Editing an antibody against an MmcQ/YjbR family protein

Our target was an MmcQ/YjbR family DNA-binding protein from Actinomycetospora, possibly a single domain of it. The site combined a largely hydrophobic patch of strands with a short helix and arginine-rich loops. The binder was an antibody Fv.

Target sequence: MATIEDVLSLGSSLERSYPVHVRRCLKFRVGQIVYVAFSLDETVMGFAFPKEERAALVAAQPDRFRLPRASELRFHWVEADLATLDPVEAREFVVDAWRMVVPKKLTRAYDLAHPHGPG

Starting design: VH: QVQLQESGGDLVKPGGSLRLSCAASGFTFKSYYMNWVRQAPGKGLEWLSSISDDGSDINYADSVKGRFTISRDNAKNSLYLQMNSLRAEDTAVYYCAREKKKSFFAIWLDYWGQGTLVTVSS VL: QSALTQPPSASGSPGQSVTISCTGTSSDVRGNSFVSWYQQHPGKAPKLMIYEDSERPSGVPDRFSGSKSGNTASLTVSGLQAEDEADYFCSSDINQEYYVFGGGTKLTVL

This is the structural model for those sequences.
């Protein structure tokens, strides 16, 4: 069962990433791009995810993941109930979302420094 | 039935101060972010400030930061804008507006008041 | 920060369609922003016509439609009527922190 505390340090420690509260909701950003966001009650984590792959993810695990709202389907974005994730997989989703919003040289540097993932 | 009514617009000299009020009715005022937006004569709209439902999250446009203070009184269903160190370029109609939010990304201003005119002139 | 650019004027005859553009200099950088459109008659408050790029509030006729492609949003007013003569402003948010507005388009019904 994951919580915001399981992923919070990644929001500040990943290269170019910083956490911020916008309209009281926690978000992780690179520059102006939001790649992770949390609902106000902190039960839902939205995160950057390839829109070409998310339908399969949701269909396979509809109790854990959901599509964004219809108006947001053009975004590379998917949502998860945090309580359905373990902390390790929650951190992996955050790092994968970050990879989508930084140059590949940064993701490669990260992977070399973390051959077994974020932990 | 949502109604927002601004008041307090007046003629003031440069360097002066003025306090605007916005009276809200027809909705649960204490559940909404509220905003101030202004419009100089013959010009476009400029967002100025926002305040959360409980007053704990406040944002300002750079053009007014340090001079204007947004506040609210949920018991009176009222929103306020204290304007200090007024300049000629602050001359505008001032609107209060209710914010609607959905999901992680969508915010917009769904209801606006009729506005109150502030004139800053020597 | 970001600016939204609108033509200063647009015109059409009754029954025709007019499209008003709104182009953001940094909309593609933000990717996850939405555009809203507001109608303002002279001396009146702005009224929300479109939110979330293409959604209409209750009470707004379906002859008002919105779309967005790349960094350009469009408001289309079909079946023009005399009461559609007004100023129209597009708006977007910057990371939900603050709002930006276009300069406005004066729509004239000929």
């Amino acid at each position: 069962m994951a919580t915001i505390e399981d992923v919070l340090s990644l929001g500040s420690s990943l290269e170019r990433s910083y956490p911020v509260h916008v309209r009281r909701c926690l978000k992780f950003r690179v520059g102006q791009i939001v790649y992770v966001a949390f609902s106000l009650d902190e039960t839902v984590m939205g995160f950057a995810f390839p829109k070409e792959e998310r339908a399969a993810l949701v269909a396979a695990q509809p109790d854990r993941f959901r599509l964004p709202r219809a108006s947001e389907l053009r975004f590379h974005w998917v949502e998860a109930d945090l309580a359905t994730l373990d902390p390790v997989e929650a951190r992996e989703f955050v790092v994968d979302a970050w990879r989508m919003v930084v140059p590949k040289k940064l993701t490669r540097a990260y992977d070399l420094a973390h051959p077994h993932g974020p932990g | 039935q949502v109604q927002l009514q601004e008041s307090g617009g007046d003629l003031v000299k440069p360097g002066g101060s003025l306090r605007l009020s916005c009276a809200a009715s027809g909705f649960t005022f204490k559940s909404y972010y509220m905003n101030w937006v202004r419009q100089a004569p013959g010009k476009g709209l400029e967002w100025l400030s926002s305040i959360s439902d409980d007053g704990s999250d406040i944002n300002y446009a750079d053009s007014v930061k340090g001079r204007f203070t947004i506040s609210r009184d949920n018991a009176k269903n009222s929103l306020y804008l204290q304007m200090n160190s007024l300049r000629a370029e602050d001359t505008a109609v001032y609107y209060c507006a209710r914010e609607k939010k959905k999901s992680f990304f969508a915010i917009w201003l769904d209801y606006w008041g009729q506005g109150t005119l502030v004139t800053v002139s020597s | 920060q970001s600016a939204l650019t609108q033509p200063p004027s647009a015109s059409g005859s009754p029954g025709q369609s007019v499209t008003i553009s709104c182009t953001g200099t940094s909309s593609d950088v933000r990717g996850n922003s939405f555009v809203s459109w507001y109608q303002q008659h002279p001396g009146k408050a702005p009224k929300l016509m479109i939110y979330e790029d293409s959604e209409r509030p209750s009470g707004v006729p379906d002859r008002f439609s919105g779309s967005k492609s790349g960094n350009t949003a469009s408001l289309t007013v079909s079946g023009l009527q005399a009461e559609d003569e007004a100023d129209y402003f597009c708006s977007s948010d910057i990371n939900q922190e603050y709002y930006v507005f276009g300069g406005g388009t004066k729509l004239t019904v000929l």

H: and L: mark the antibody's heavy and light chains, each numbered sequentially, and residues without a prefix are the target's. Structures and outcomes alike were computed, so every verdict came from scoring a predicted interface rather than from an experiment.

The first variant changed L:Asn32 to Gln in CDR-L1 and L:Tyr99 to Leu in CDR-L3, and it was a better predicted binder than the start. Asparagine had touched only Phe75, whereas the longer glutamine also reached Ile33 and Val34 and hydrogen-bonded to the Val34 backbone. Leucine gave up a marginal contact with Arg23. The glutamine's reach plausibly helped, though the edits were not separated. This became the current lead.

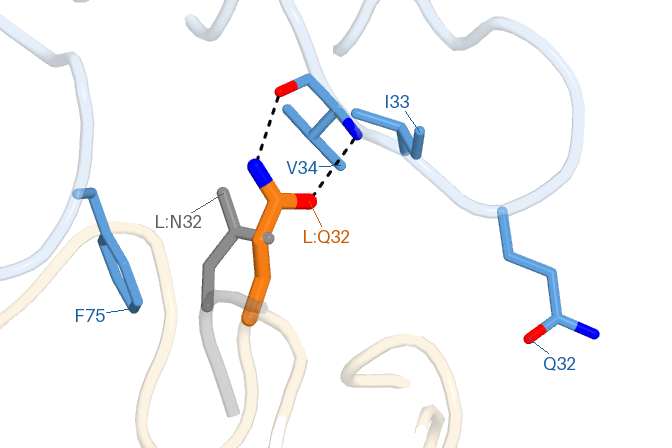
L:Asn32 to Gln beside the target's Gln32, Ile33, Val34 and Phe75, with the old side chain gray, the new one orange and the target blue. Here and below, any dashes link polar atoms that lie close in one sampled model; the description keeps to bonds found in a majority of the models.

Next came H:Asn59 to Trp in CDR-H2 and H:Lys102 to Asp in CDR-H3, giving a far poorer predicted binder. Tryptophan rested against Arg23, which asparagine had only grazed. Aspartate kept the backbone hydrogen bond to Arg69 but lost lysine's packing there. These contacts did not readily explain so large a drop.

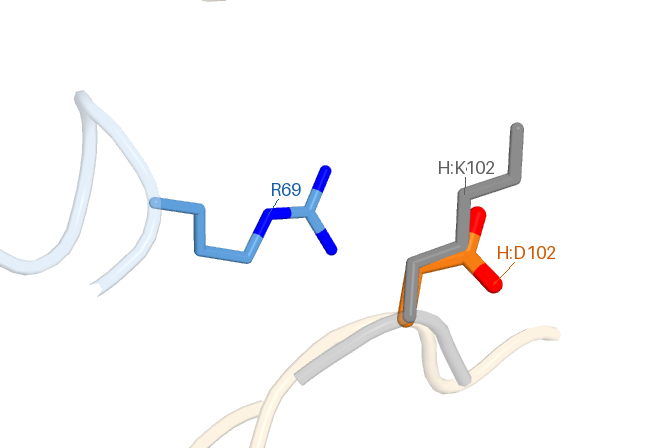
H:Lys102 to Asp beside Arg69.

With H:Tyr33 to Trp in CDR-H1 and L:Glu97 to Leu in CDR-L3, the design was expected to be a much weaker binder. Tryptophan still lay against Arg23 but lacked tyrosine's hydrogen bond to its backbone. Leucine stayed against Val22 but could not form glutamate's salt bridge with Arg29. Either polar loss may have mattered.

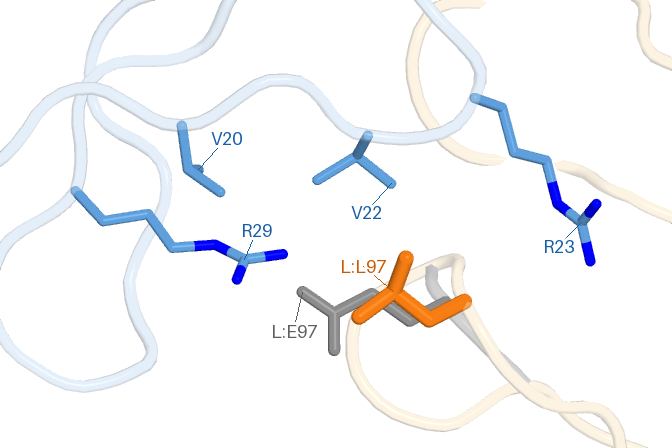
L:Glu97 to Leu among Val20, Val22, Arg23 and Arg29.

Changing H:Asp54 to Gln in CDR-H2 and H:Phe104 to Leu in CDR-H3 was inferior by the score. The salt bridge from H:Asp54 to Arg24 disappeared. The phenylalanine ring had nestled among Ala37, Phe38, Gly46, Trp77 and Glu79, while the smaller leucine met only Ala37 and Ser39.

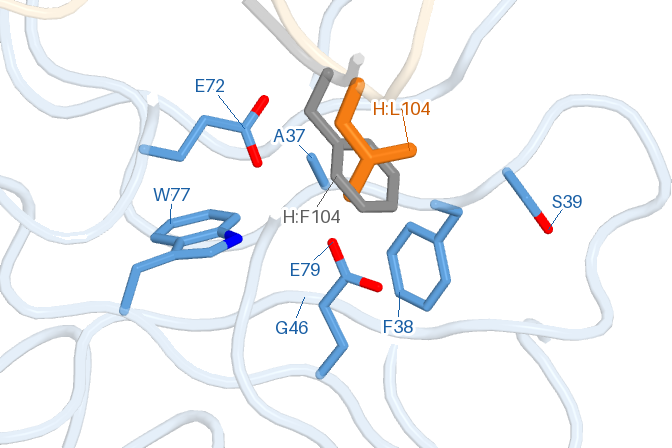
H:Phe104 to Leu among Ala37, Phe38, Ser39, Gly46, Glu72, Trp77 and Glu79.

The single edit H:Phe105 to Glu, also in CDR-H3, made a far poorer predicted binder. The ring had sat against Val34, Glu72, Phe75 and Trp77. Glutamate lost that packing and placed a negative charge near Glu72, and the antibody shifted on the target. This greasy patch apparently needed a hydrophobic partner.

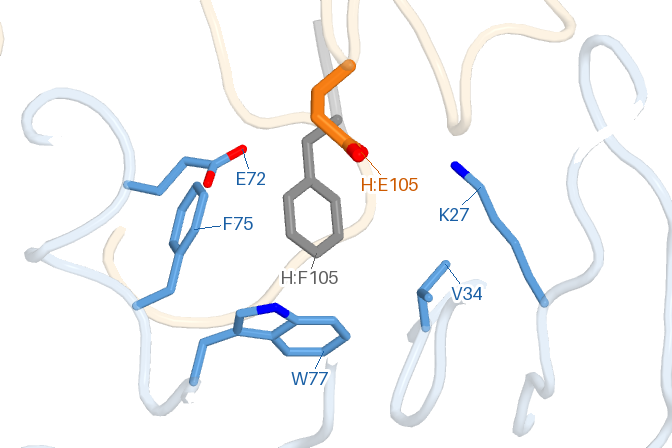
H:Phe105 to Glu with Lys27, Val34, Glu72, Phe75 and Trp77.

Another variant combined H:Lys102 to Pro, L:Arg30 to Gly, L:Gln32 to Tyr and L:Gln96 to Glu, and was expected to be a weaker binder than the current lead. Proline lost the backbone hydrogen bond to Arg69, and glycine, in CDR-L1, lost one to Arg74. Tyrosine touched Phe75 but no longer Ile33 or Val34. In CDR-L3, glutamate turned a hydrogen bond with Lys27 into a salt bridge, which seemingly did not offset the losses.

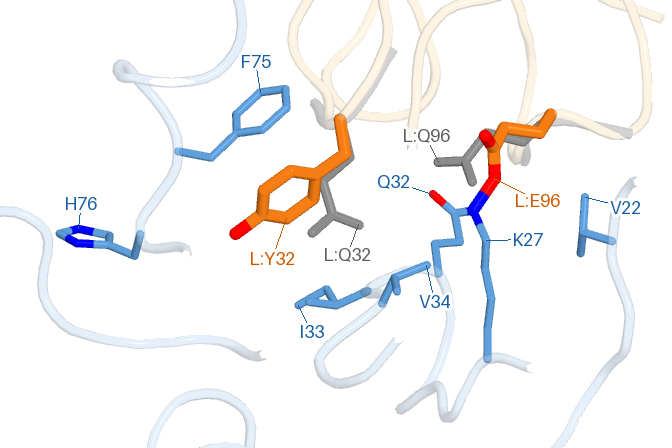
L:Gln32 to Tyr and L:Gln96 to Glu near the target's Val22, Lys27, Ile33, Val34 and Phe75.

Pairing H:Tyr33 to Lys with H:Ser56 to Asp in CDR-H2 proved far inferior by the score. Tyrosine had lain against Arg23, and serine had skimmed Arg24. No reliable complex was predicted, so repulsion between the new lysine and these arginines was only a possibility.

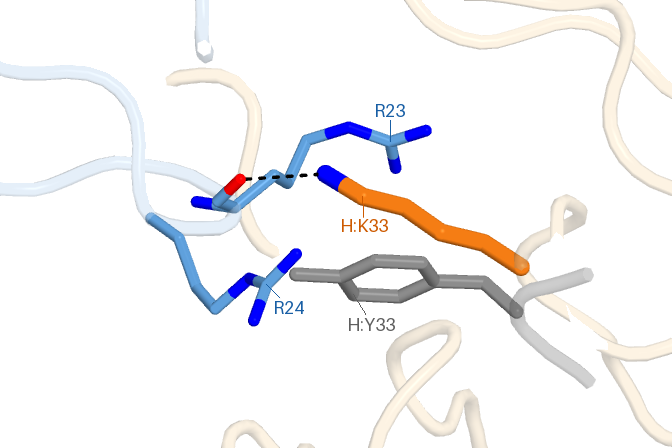
H:Tyr33 to Lys near Arg23 and Arg24.

H:Asp57 to Gln in CDR-H2, together with L:Gln32 to Arg, yielded a much poorer predicted binder. Aspartate had rested against Arg24, and L:Gln32 had bonded to the Val34 backbone. The placement was again uncertain, but both edits added net positive charge opposite an already basic site, which may have hurt.

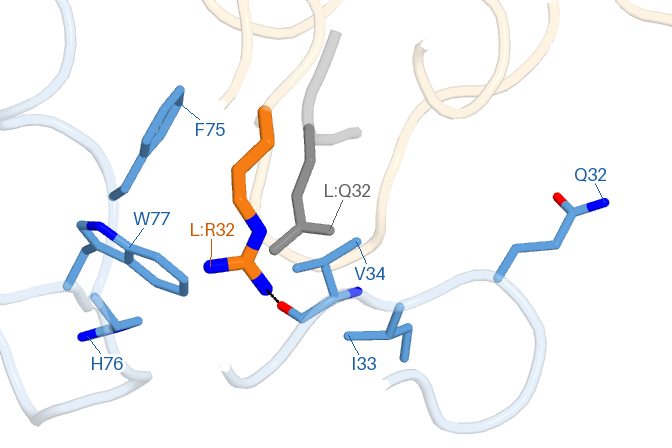
L:Gln32 to Arg near the target's Gln32, Ile33, Val34, Phe75, His76 and Trp77.

The following variant carried H:Ser56 to Trp, H:Glu99 to Asp, H:Lys101 to Gln and L:Phe34 to Asp. It was expected to be a far weaker binder. In the current lead, the CDR-H3 residues H:Glu99 and H:Lys101 flanked Arg23, the glutamate forming a salt bridge, while L:Phe34 in CDR-L1 covered Ser71, Glu72 and Phe75. A shorter acid might have missed Arg23, and an acid near Glu72 might have been repelled, but there was no trustworthy arrangement to check.

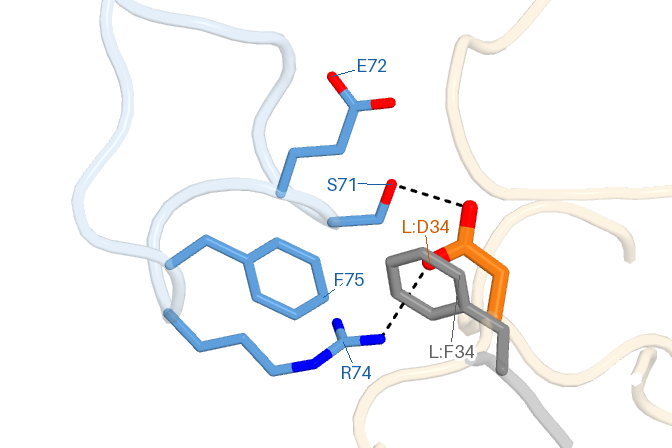
L:Phe34 to Asp near Ser71, Glu72, Arg74 and Phe75.

On its own, L:Gln96 to Ile was inferior by the score. It traded a hydrogen bond with Lys27 for hydrophobic contact with Val22, suggesting that a polar partner for the lysine was worth more.

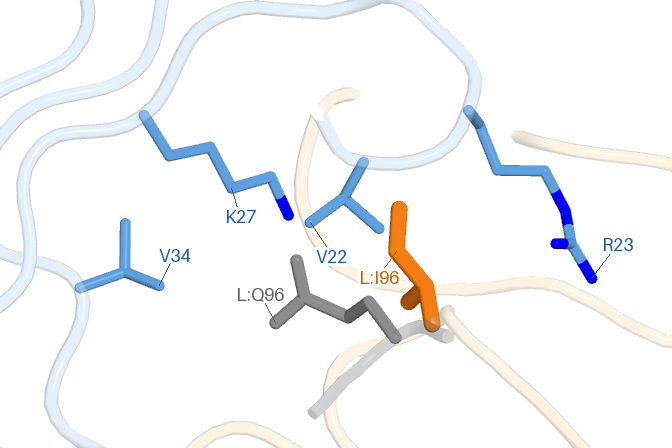
L:Gln96 to Ile with Val22, Arg23, Lys27 and Val34.

H:Phe104 to Leu then returned alone and gave a poorer predicted binder. Leucine kept the backbone hydrogen bond to Lys27 but lost the one to Glu72, along with the ring's contacts to Phe38, Gly46, Trp77 and Glu79. The edit was therefore costly by itself, probably because leucine underfilled the pocket.

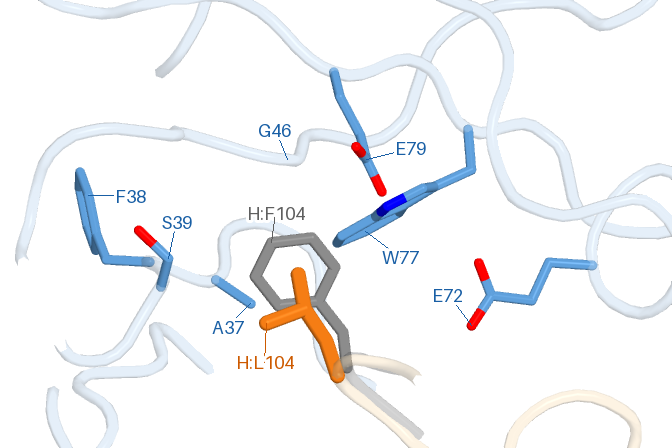
H:Phe104 to Leu among Ala37, Phe38, Ser39, Gly46, Glu72, Trp77 and Glu79.

Combining H:Ser103 to Thr, L:Arg30 to Leu, L:Gln32 to Leu and L:Glu52 to Asp was far inferior by the score. The original residues had hydrogen-bonded to Glu72, Arg74, Val34 and Ser71, respectively, and L:Glu52 in CDR-L2 had also formed a salt bridge with Arg69. The antibody could not be placed with confidence, leaving the cause unresolved.

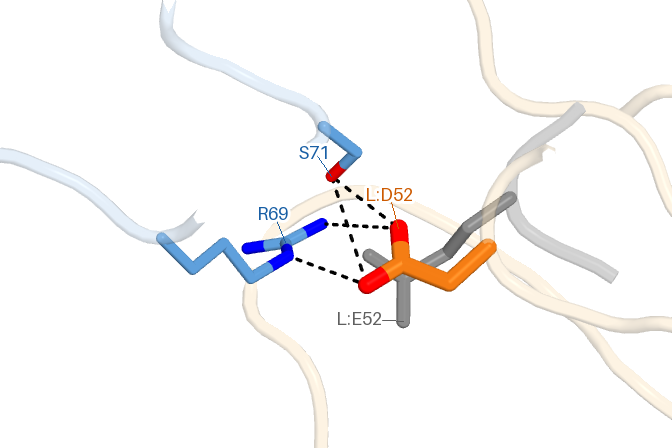
L:Glu52 to Asp near Arg69 and Ser71.

With H:Lys102 to Glu alone, the design was expected to be a stronger binder. The backbone hydrogen bond to Arg69 remained while lysine's packing went, so no new contact explained the gain. Swapping a positive charge for a negative one beside an arginine probably helped. The earlier aspartate was shorter and came with H:Asn59 to Trp, either of which could account for the difference. This became the current lead.

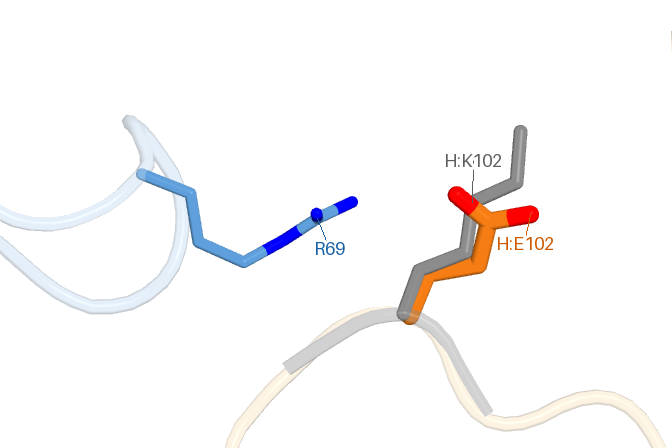
H:Lys102 to Glu beside Arg69.

Adding H:Ser52 to Ala and H:Asp53 to Asn in CDR-H2, with L:Arg30 to Gly and L:Ser33 to Asn in CDR-L1, produced a better predicted binder. Position H:52 still only brushed Arg24, and the H:53 salt bridge to it became a hydrogen bond. L:Asn33 kept the backbone bond to Arg74, and L:Arg30 had by then no steady contact to lose. The contacts offered no clear explanation, although removing a positive charge near Arg74 may have helped. All four edits went into the current lead.

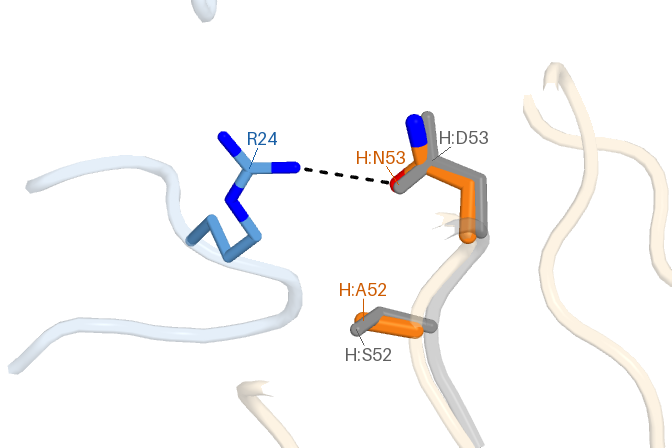
H:Asp53 to Asn and H:Ser52 to Ala beside Arg24.

H:Tyr33 to Gln with H:Ile107 to Met in CDR-H3 was expected to be a weaker binder. Glutamine still met Arg23, but methionine hardly reached it, unlike isoleucine. A looser fit around that arginine may have outweighed new CDR-H2 contacts with Arg24.

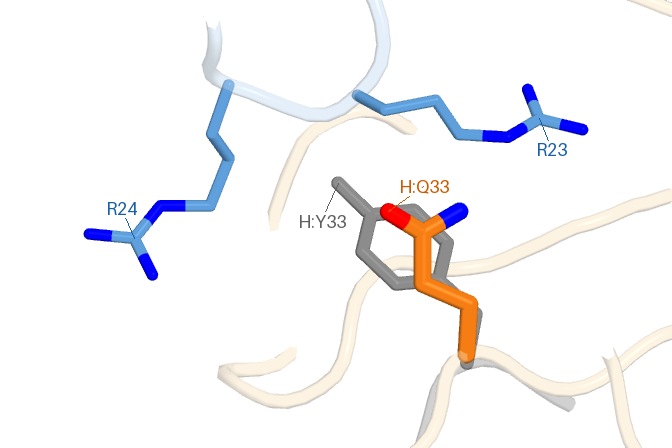
H:Tyr33 to Gln near Arg23 and Arg24.

The best design overall thus carried H:Ser52 to Ala, H:Asp53 to Asn, H:Lys102 to Glu, L:Arg30 to Gly, L:Asn32 to Gln, L:Ser33 to Asn and L:Tyr99 to Leu. It was a far better predicted binder than the start, with a confidently modelled interface in which H:Glu102 now formed a salt bridge with Arg69.

Final design: VH: QVQLQESGGDLVKPGGSLRLSCAASGFTFKSYYMNWVRQAPGKGLEWLSSIANDGSDINYADSVKGRFTISRDNAKNSLYLQMNSLRAEDTAVYYCAREKKESFFAIWLDYWGQGTLVTVSS VL: QSALTQPPSASGSPGQSVTISCTGTSSDVGGQNFVSWYQQHPGKAPKLMIYEDSERPSGVPDRFSGSKSGNTASLTVSGLQAEDEADYFCSSDINQEYLVFGGGTKLTVL

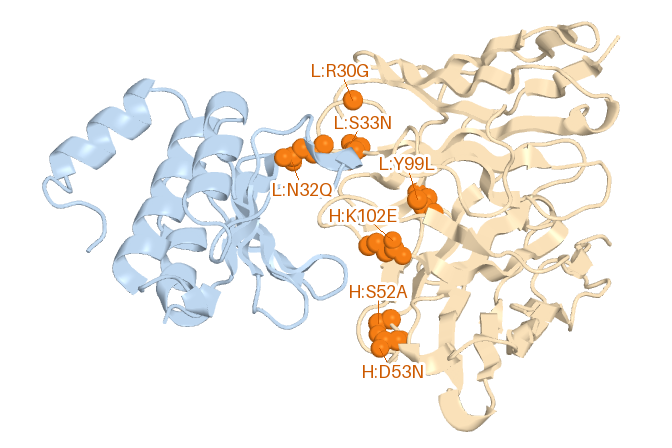
The whole final complex, with the target pale blue, the binder pale orange and the side chains that differ from the start as orange spheres.

So what did this target want? The predictions favored an aromatic core, with H:Phe104 in the pocket by Ala37, Phe38 and Trp77, and H:Phe105 against Val34 and Phe75. Around it they favored polar partners with enough reach: glutamate at H:102 for Arg69, glutamine at L:96 for Lys27 and, less certainly, glutamine at L:32 for the Val34 backbone. Grouped edits suggested keeping H:Tyr33 and H:Ile107 against Arg23, L:Phe34 against Phe75, and the acids H:Asp54, H:Glu99, L:Glu52 and L:Glu97 opposite Arg24, Arg23, Arg69 and Arg29, although H:53 could do without its charge. The predictions argued against shrinking or charging the aromatic core, replacing the lysine's polar partner with a hydrophobic one, and adding positive charge opposite this arginine-rich rim.